Student: The target is 5-hydroxyisourate hydrolase from Glomeromycetes.

Its sequence: MSTSRGPITCHVLDSSRGMPGKNIQVRLELREYSDNFDEQTETWKVVGQTYTNDDGRCPNLVSSDYKITLNNNSNANAIFRITFYTSKYFNELGQKSFYPYVQVIFEITDPNQHYHVPLLISPFSYTTYRGS

The starting minibinder: GIEFTTVFSGPNYRSEVTPRPLSADRLVLRFDNEDRETGERSATALLFHVEPDDSLRLLASTKDGRFPDQ

Modelled complex:
Amino acid sequence: MSTSRGPITCHVLDSSRGMPGKNIQVRLELREYSDNFDEQTETWKVVGQTYTNDDGRCPNLVSSDYKITLNNNSNANAIFRITFYTSKYFNELGQKSFYPYVQVIFEITDPNQHYHVPLLISPFSYTTYRGS
Amino acid sequence: GIEFTTVFSGPNYRSEVTPRPLSADRLVLRFDNEDRETGERSATALLFHVEPDDSLRLLASTKDGRFPDQ
């Protein structure tokens, strides 16, 4: 059976143990646009929430038919925020994490592409990457 | 290529990622961590298959920061 994936996916790996970061809560939010807002008053709409699977992935963080909508009325790209609730994951391993959670904020300029957001975590650091 | 960003280690903690391409579709990432308050250190190495879209699929890991083909 083919499992479809949404246009925005993520992958969490535990770099301290060399293992997938499984069963981690992940929340995806879209920045609500306003010409009159600054960063201190910005608001976010939840568009997806799930848990990483046994491979540390969220193939359906949003549904496969989710449509990315750019805010072209103001020439702004779509801004998303992913929150990874990593503290509970490390606490269950008996480790203290420096971060209560980790947030990655990114822009989408082409709504027709697939976007994959990787995160490599340890108790005291996190790392992401992109292709160039 | 693939660019990695370690977003933060606090002033009492250091974390460092060192990528090592082995081939067009194989990449090793080595993570070195140090708790500067206690002097404790750790290392992890992850071996990946690099997909055509630059996503990474974990193949193997070690806790001593080494693989046999290093």
């Amino acid at each position: 059976m083919s499992t479809s994936r949404g246009p925005i996916t993520c992958h969490v790996l535990d770099s301290s143990r060399g293992m997938p970061g499984k069963n981690i809560q992940v929340r995806l939010e879209l920045r609500e646009y306003s010409d009159n807002f600054d960063e201190q008053t910005e608001t976010w709409k939840v568009v997806g929430q799930t848990y990483t699977n046994d491979d540390g992935r969220c193939p359906n963080l949003v549904s496969s038919d989710y449509k990315i909508t750019l805010n072209n009325n103001s020439n702004a790209n779509a801004i998303f925020r992913i929150t990874f609730y990593t503290s509970k994951y490390f606490n269950e391993l008996g480790q203290k994490s420096f971060y209560p959670y980790v947030q990655v904020i990114f822009e989408i300029t082409d709504p027709n592409q697939h976007y994959h957001v990787p995160l490599l975590i340890s108790p005291f650091s996190y790392t992401t990457y992109r292709g160039s | 290529g693939i660019e990695f960003t370690t977003v933060f280690s606090g002033p009492n903690y250091r974390s460092e990622v060192t990528p090592r391409p082995l081939s067009a579709d194989r990449l090793v990432l080595r993570f070195d961590n140090e708790d500067r308050e206690t002097g404790e250190r750790s290392a992890t190495a992850l071996l990946f298959h690099v997909e055509p879209d630059d996503s990474l699929r974990l193949l193997a890991s070690t806790k001593d920061g080494r693989f046999p083909d290093q």

Tutor: Every structure and outcome here is a computational prediction, not a measurement.

Student: Binder Thr44 touches target Ser15 and hydrogen-bonds to its backbone. Does Thr44 to Ile make the binder stickier?

Tutor: No, it is predicted to be about equally sticky, so the parent sequence, the best design so far, stays. Ile loses the hydrogen bond but rests against target Ser15 and Arg17, perhaps an even trade.

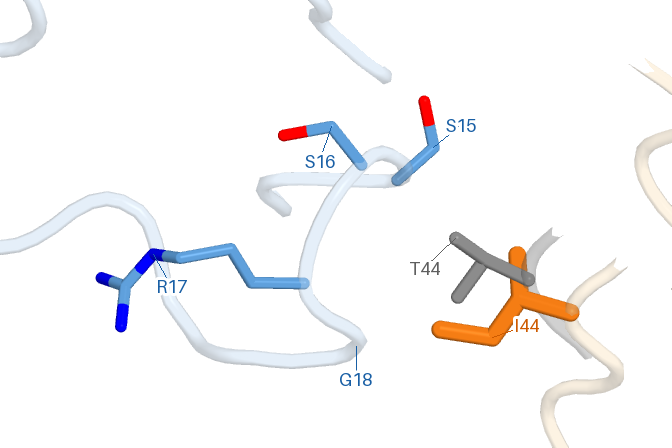
Thr44 to Ile, with the old side chain gray, the new one orange, and target Ser15 through Gly18 blue. The close-ups each come from a single predicted structure, whose polar contacts are dashed; the text counts only contacts that most of the models share.

Student: Binder Phe4 lies against target Thr127 and Tyr129, and binder Tyr13 against target Phe124. Is Phe4 to Ser with Tyr13 to Gln an upgrade or a downgrade?

Tutor: A predicted downgrade, with no reliable placement of the binder. Removing two aromatic rings probably costs packing, though neither mutation can be blamed alone.

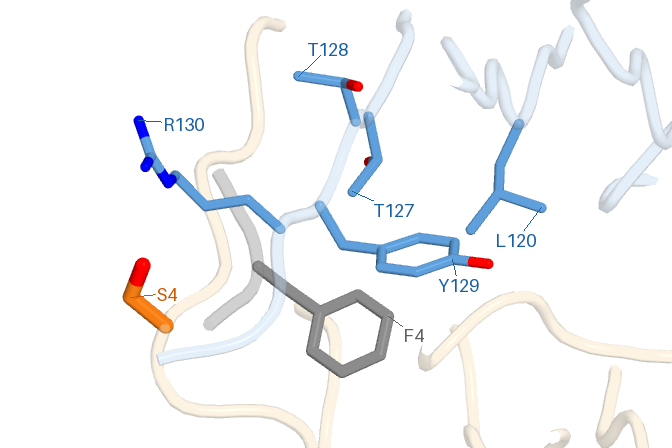
Phe4 to Ser, laid onto the parent's pose near target Thr127 and Tyr129.

Student: Binder Thr6 hydrogen-bonds to target Thr127. Tell me whether Thr6 to Ser raises binding.

Tutor: It doesn't; predicted binding is flat. Ser instead pairs backbone to backbone with target Thr128. New links elsewhere, including a salt bridge from binder Asp53 to target Arg5, bring no net gain.

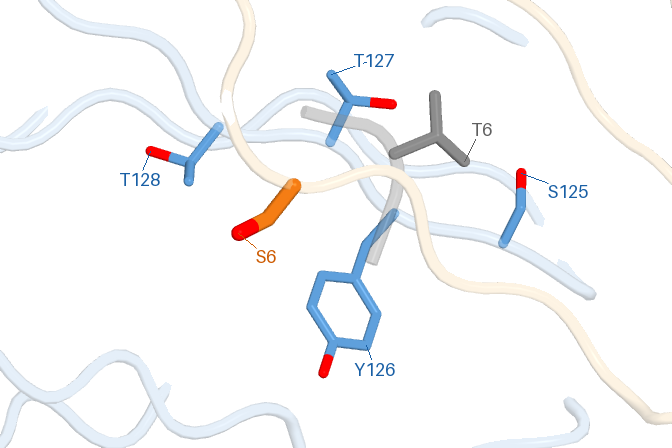
Thr6 to Ser beside target Thr127 and Thr128.

Student: Binder Ile2 leans on target Tyr129. Is Ile2 to Leu bad news?

Tutor: No, the prediction is neutral. Leu meets the same ring, and the two similarly sized hydrophobic side chains seem interchangeable. The parent sequence keeps Ile.

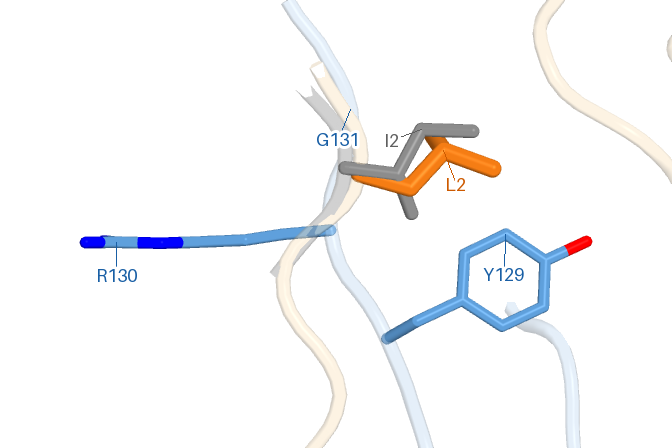
Ile2 to Leu beside target Tyr129.

Student: Binder Ser55 grazes target His116 and Tyr129. With Ser55 to Tyr, would binding get stronger?

Tutor: No, it is expected to weaken, and the bound arrangement becomes uncertain. There may be too little room for a ring.

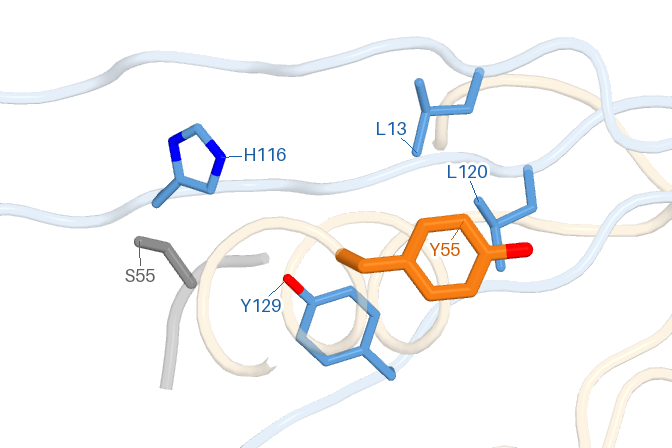
Ser55 to Tyr, laid onto the parent's pose near target His116 and Tyr129.

Student: Back to binder Thr44, bonded to the backbone of target Ser15. Does Thr44 to Arg make the binder stickier?

Tutor: Yes, stickier by prediction, and this becomes the parent sequence. Arg hydrogen-bonds to the backbone of target Ser16 and lies along Ser16 and Arg17. Its length probably lets it reach further along this target loop.

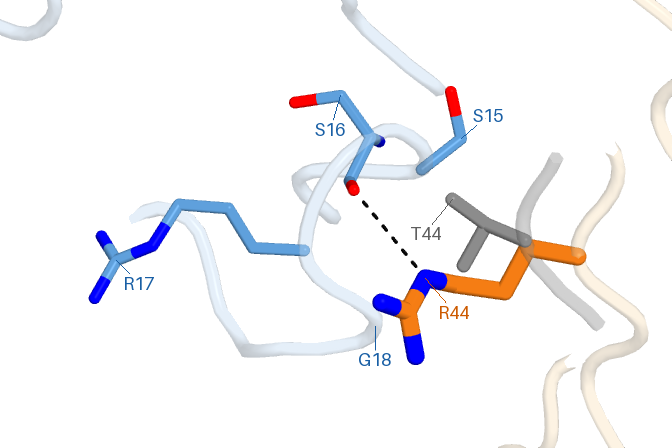
Thr44 to Arg beside target Ser15, Ser16 and Arg17.

Student: Given those contacts with target Ser16 and Arg17, is Arg44 to Tyr an upgrade or a downgrade?

Tutor: A computed downgrade, leaving no trustworthy pose. A rigid ring presumably cannot follow the loop as flexible Arg does.

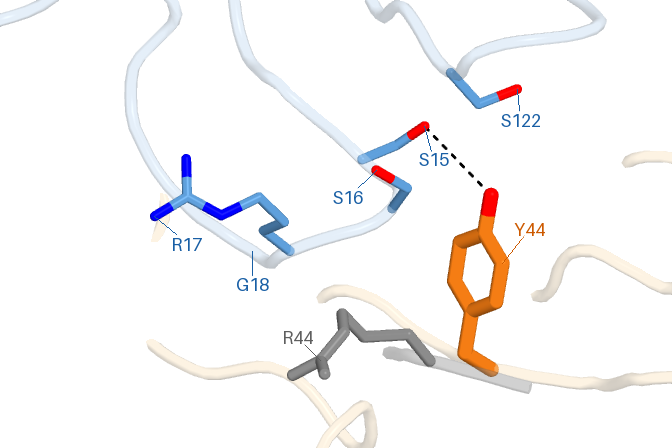
Arg44 to Tyr near target Ser16, Arg17 and Ser122.

Student: Binder Val17 only brushes target Thr127, while binder Phe48 contacts target Leu13. Say whether Val17 to Leu with Phe48 to Trp raises binding.

Tutor: It doesn't; it lowers predicted binding. Both new residues keep the old contacts, but binder Leu58 loses target Leu13. The larger Trp may crowd it away, although this round cannot separate the two mutations.

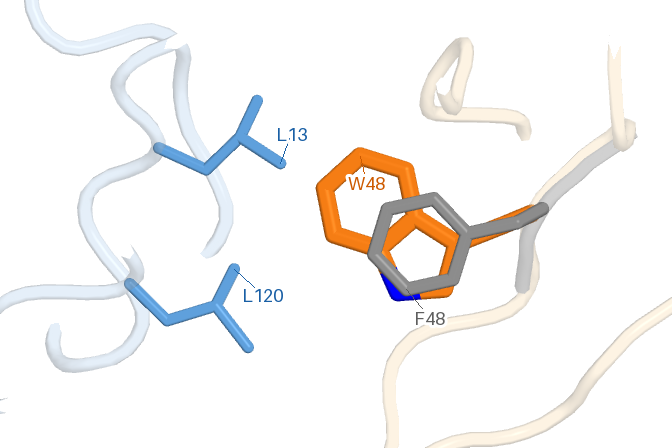
Phe48 to Trp near target Leu13 and Leu120.

Student: Binder Ser61 sits against target Gly18. Is Ser61 to Glu bad news?

Tutor: Yes, modelled binding suffers, and the binder's position is no longer clear. Such a close approach to the target backbone probably leaves little space for a longer, charged side chain.

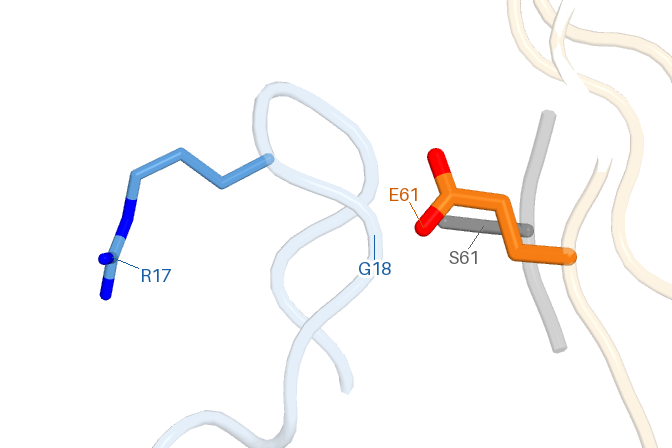
Ser61 to Glu near target Arg17 and Gly18.

Student: Ser9, in a binder loop, touches target Phe98 and uses its backbone to hydrogen-bond with target Tyr99 and Phe124. Would Ser9 to Ala strengthen binding?

Tutor: Yes, it is predicted to, and Ala joins the parent sequence. It keeps those contacts and adds packing against target Phe124, while binder Leu46 picks up target Ser15. These aromatic surroundings likely prefer a methyl group to a hydroxyl.

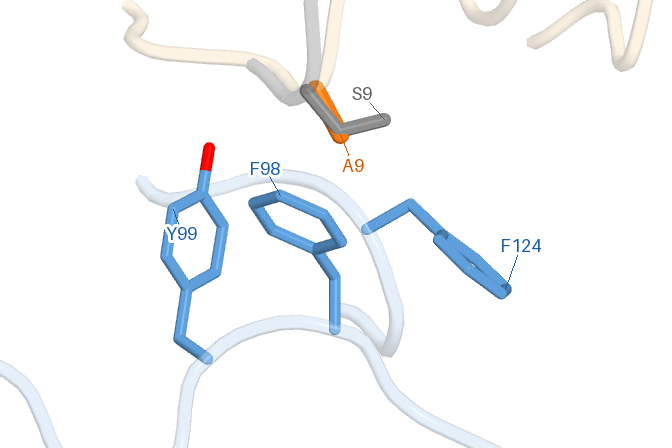
Ser9 to Ala among target Phe98, Tyr99 and Phe124.

Student: In the binder's first strand, Thr5 pairs its backbone with target Thr128, and Val7 pairs with and rests on target Tyr126. Do Thr5 to Ser and Val7 to Pro make the binder stickier?

Tutor: No, less sticky in the prediction. Ser keeps its pairing and adds hydrogen bonds to target Thr127. Pro touches Thr127 but loses Tyr126, and binder Ala9 loses its backbone bond to target Phe124 and its contact with Phe98. Proline has no amide hydrogen to donate, so it is the likelier culprit, though it isn't tested alone.

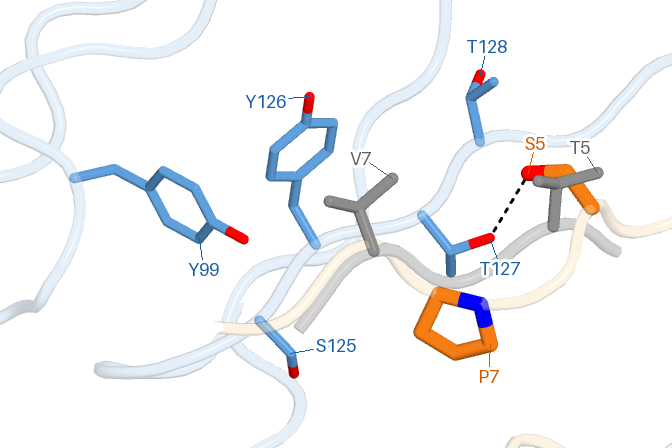
Val7 to Pro and Thr5 to Ser along target Tyr126, Thr127 and Thr128.

Student: Binder Arg44 still bonds to the backbone of target Ser16 and touches target Arg17. Is Arg44 to Glu an upgrade or a downgrade?

Tutor: A predicted downgrade. Glu merely touches Ser16. A negative charge looks attractive beside target Arg17, but Glu cannot donate a hydrogen bond to a backbone carbonyl, which may matter more.

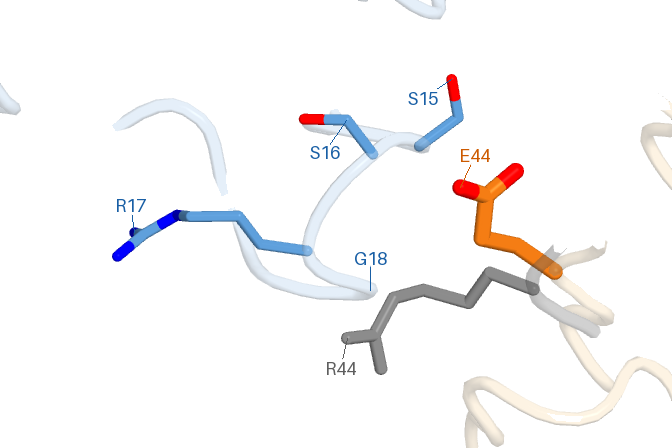
Arg44 to Glu beside target Ser16 and Arg17.

Student: Binder Phe48 presses on target Leu13. Tell me whether Phe48 to Val raises binding.

Tutor: It does, as computed, and Val is carried forward. Val itself makes no consistent target contact. Elsewhere, binder Glu3 gains a salt bridge with target Arg130, binder Phe4 reaches target Leu120, and the backbone of binder Asp54 bonds to target Tyr129, while contacts with target Gly18 and Gly131 are lost. Less bulk may let the binder settle more favorably.

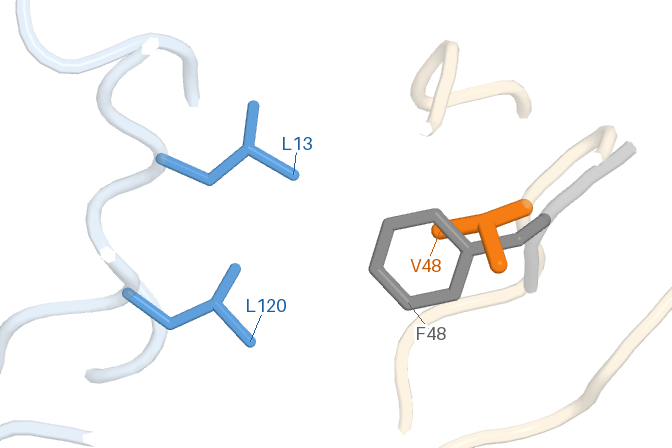
Phe48 to Val near target Leu13 and Leu120.

Student: Binder Tyr13 meets target Phe124, and binder Leu58 meets target Leu13 and Met19. Is Tyr13 to Gln with Leu58 to Trp bad news?

Tutor: Yes, predicted binding suffers badly. Yet Gln still touches Phe124, and Trp keeps both partners, adds target Gly18 and Pro20, and bonds to the Gly18 backbone. The contacts don't explain the drop, and either mutation could be responsible.

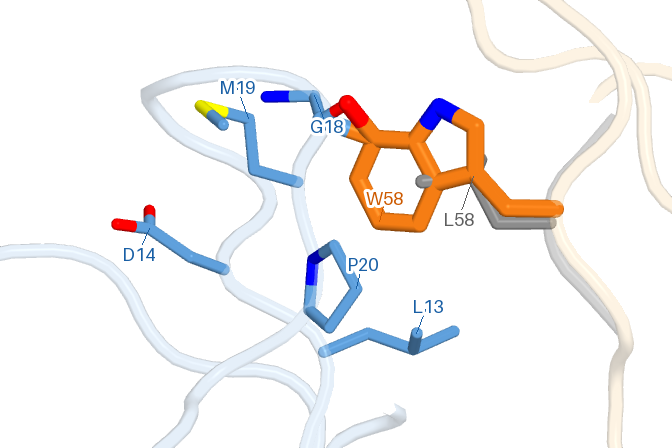
Leu58 to Trp beside target Leu13, Gly18, Met19 and Pro20.

Student: Binder Asp54 hydrogen-bonds through its backbone to target Tyr129. If the binder carried Asp54 to His, would binding get stronger?

Tutor: No, it is expected to stay about the same, so Asp remains. His touches target Gly131 and keeps the backbone bond, which probably needs no particular side chain.

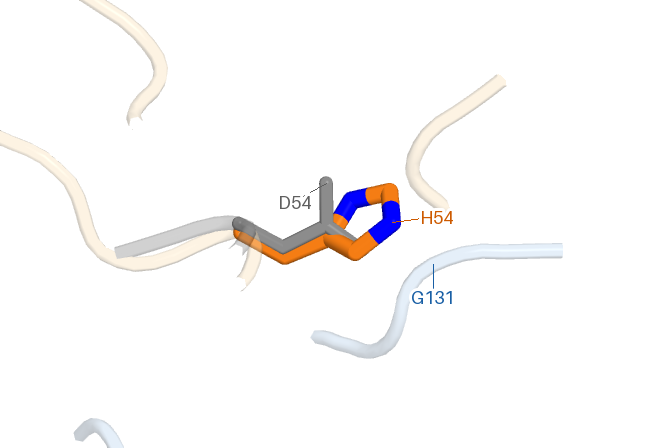
Asp54 to His beside target Gly131.

Student: Binder Ala9 nestles against target Phe98 and Phe124, with backbone bonds to target Tyr99 and Phe124. Does Ala9 to Leu make the binder stickier?

Tutor: No, it is modelled as less sticky. Leu keeps both rings and the Phe124 bond, but it and binder Phe8 lose their backbone bonds to Tyr99. The extra bulk probably nudges the loop out of place.

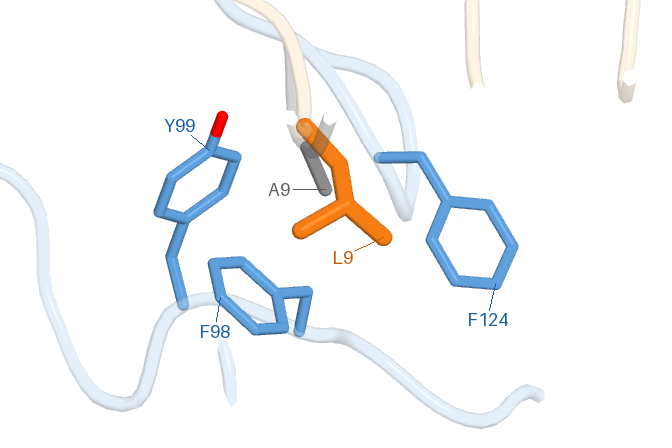
Ala9 to Leu among target Phe98, Tyr99 and Phe124.

Student: Take binder Asp54 again, with its backbone bond to target Tyr129. Is Asp54 to Arg an upgrade or a downgrade?

Tutor: Neither; a predicted sideways move, and the parent sequence stands. Arg keeps the bond and touches target Gly131. Binder Asp53 gains target His114 while binder Glu3 loses its salt bridge, changes that may cancel.

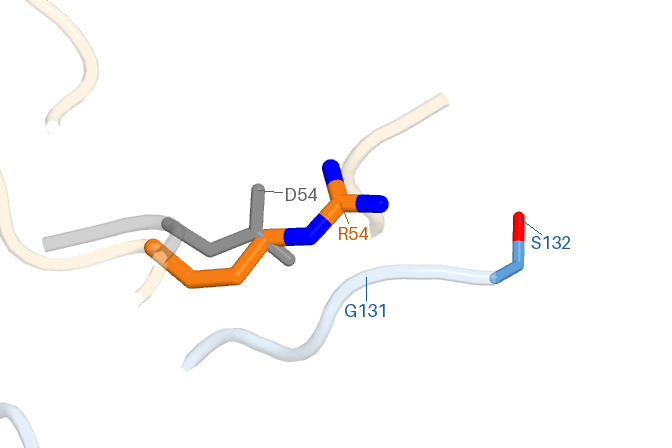
Asp54 to Arg near target Gly131 and Ser132.

Student: Binder Ile2 rests on target Tyr129, and binder Tyr13 on target Phe124. Say whether Ile2 to Leu with Tyr13 to His raises binding.

Tutor: It does in the prediction, and both are kept. Each touches the same partner as before, so the contacts offer no explanation. The earlier neutral result for Leu alone hints at His, but that comes from a different parent sequence.

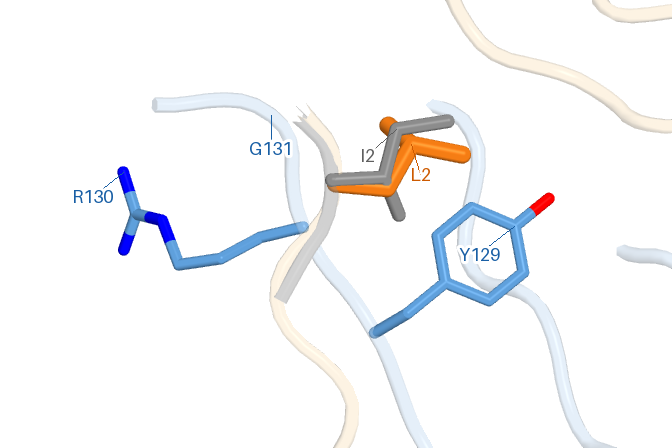
Ile2 to Leu near target Tyr129, Arg130 and Gly131.

Student: Which design is best overall?

Tutor: The one carrying Ile2 to Leu, Ser9 to Ala, Tyr13 to His, Thr44 to Arg and Phe48 to Val. Its predicted binding is far better than the starting design's, and its interface is modelled with confidence.

Its sequence: GLEFTTVFAGPNHRSEVTPRPLSADRLVLRFDNEDRETGERSARALLVHVEPDDSLRLLASTKDGRFPDQ

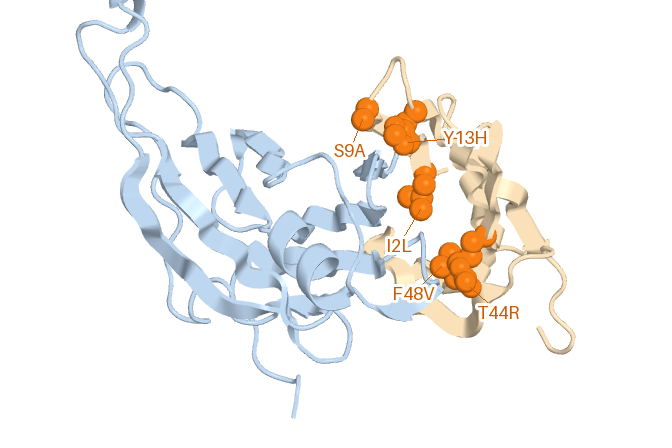
The whole final complex, with the target pale blue, the binder pale orange, and side chains that differ from the start as orange spheres.

Student: So what does this target want from a binder?

Tutor: The predictions favor a first strand whose backbone pairs with target Tyr126, Thr128 and Arg130, with binder Phe4 and an aliphatic residue at position 2 covering target Tyr129. By target Phe124, they favor small, nonpolar Ala at binder position 9 and a ring such as His at 13.

Along target Leu13 to Met19, they favor a long, flexible hydrogen-bond donor, Arg, at binder position 44, with compact Val at 48, Leu at 58 and small Ser at 61. Binder position 54 tolerates either charge.

They disfavor bulk at binder positions 9, 48, 55 and 61, and Tyr or Glu in place of Arg44. Proline in the pairing strand, Ser at 4, Gln at 13 and Trp at 58 are also suspect, though each appears only alongside another mutation.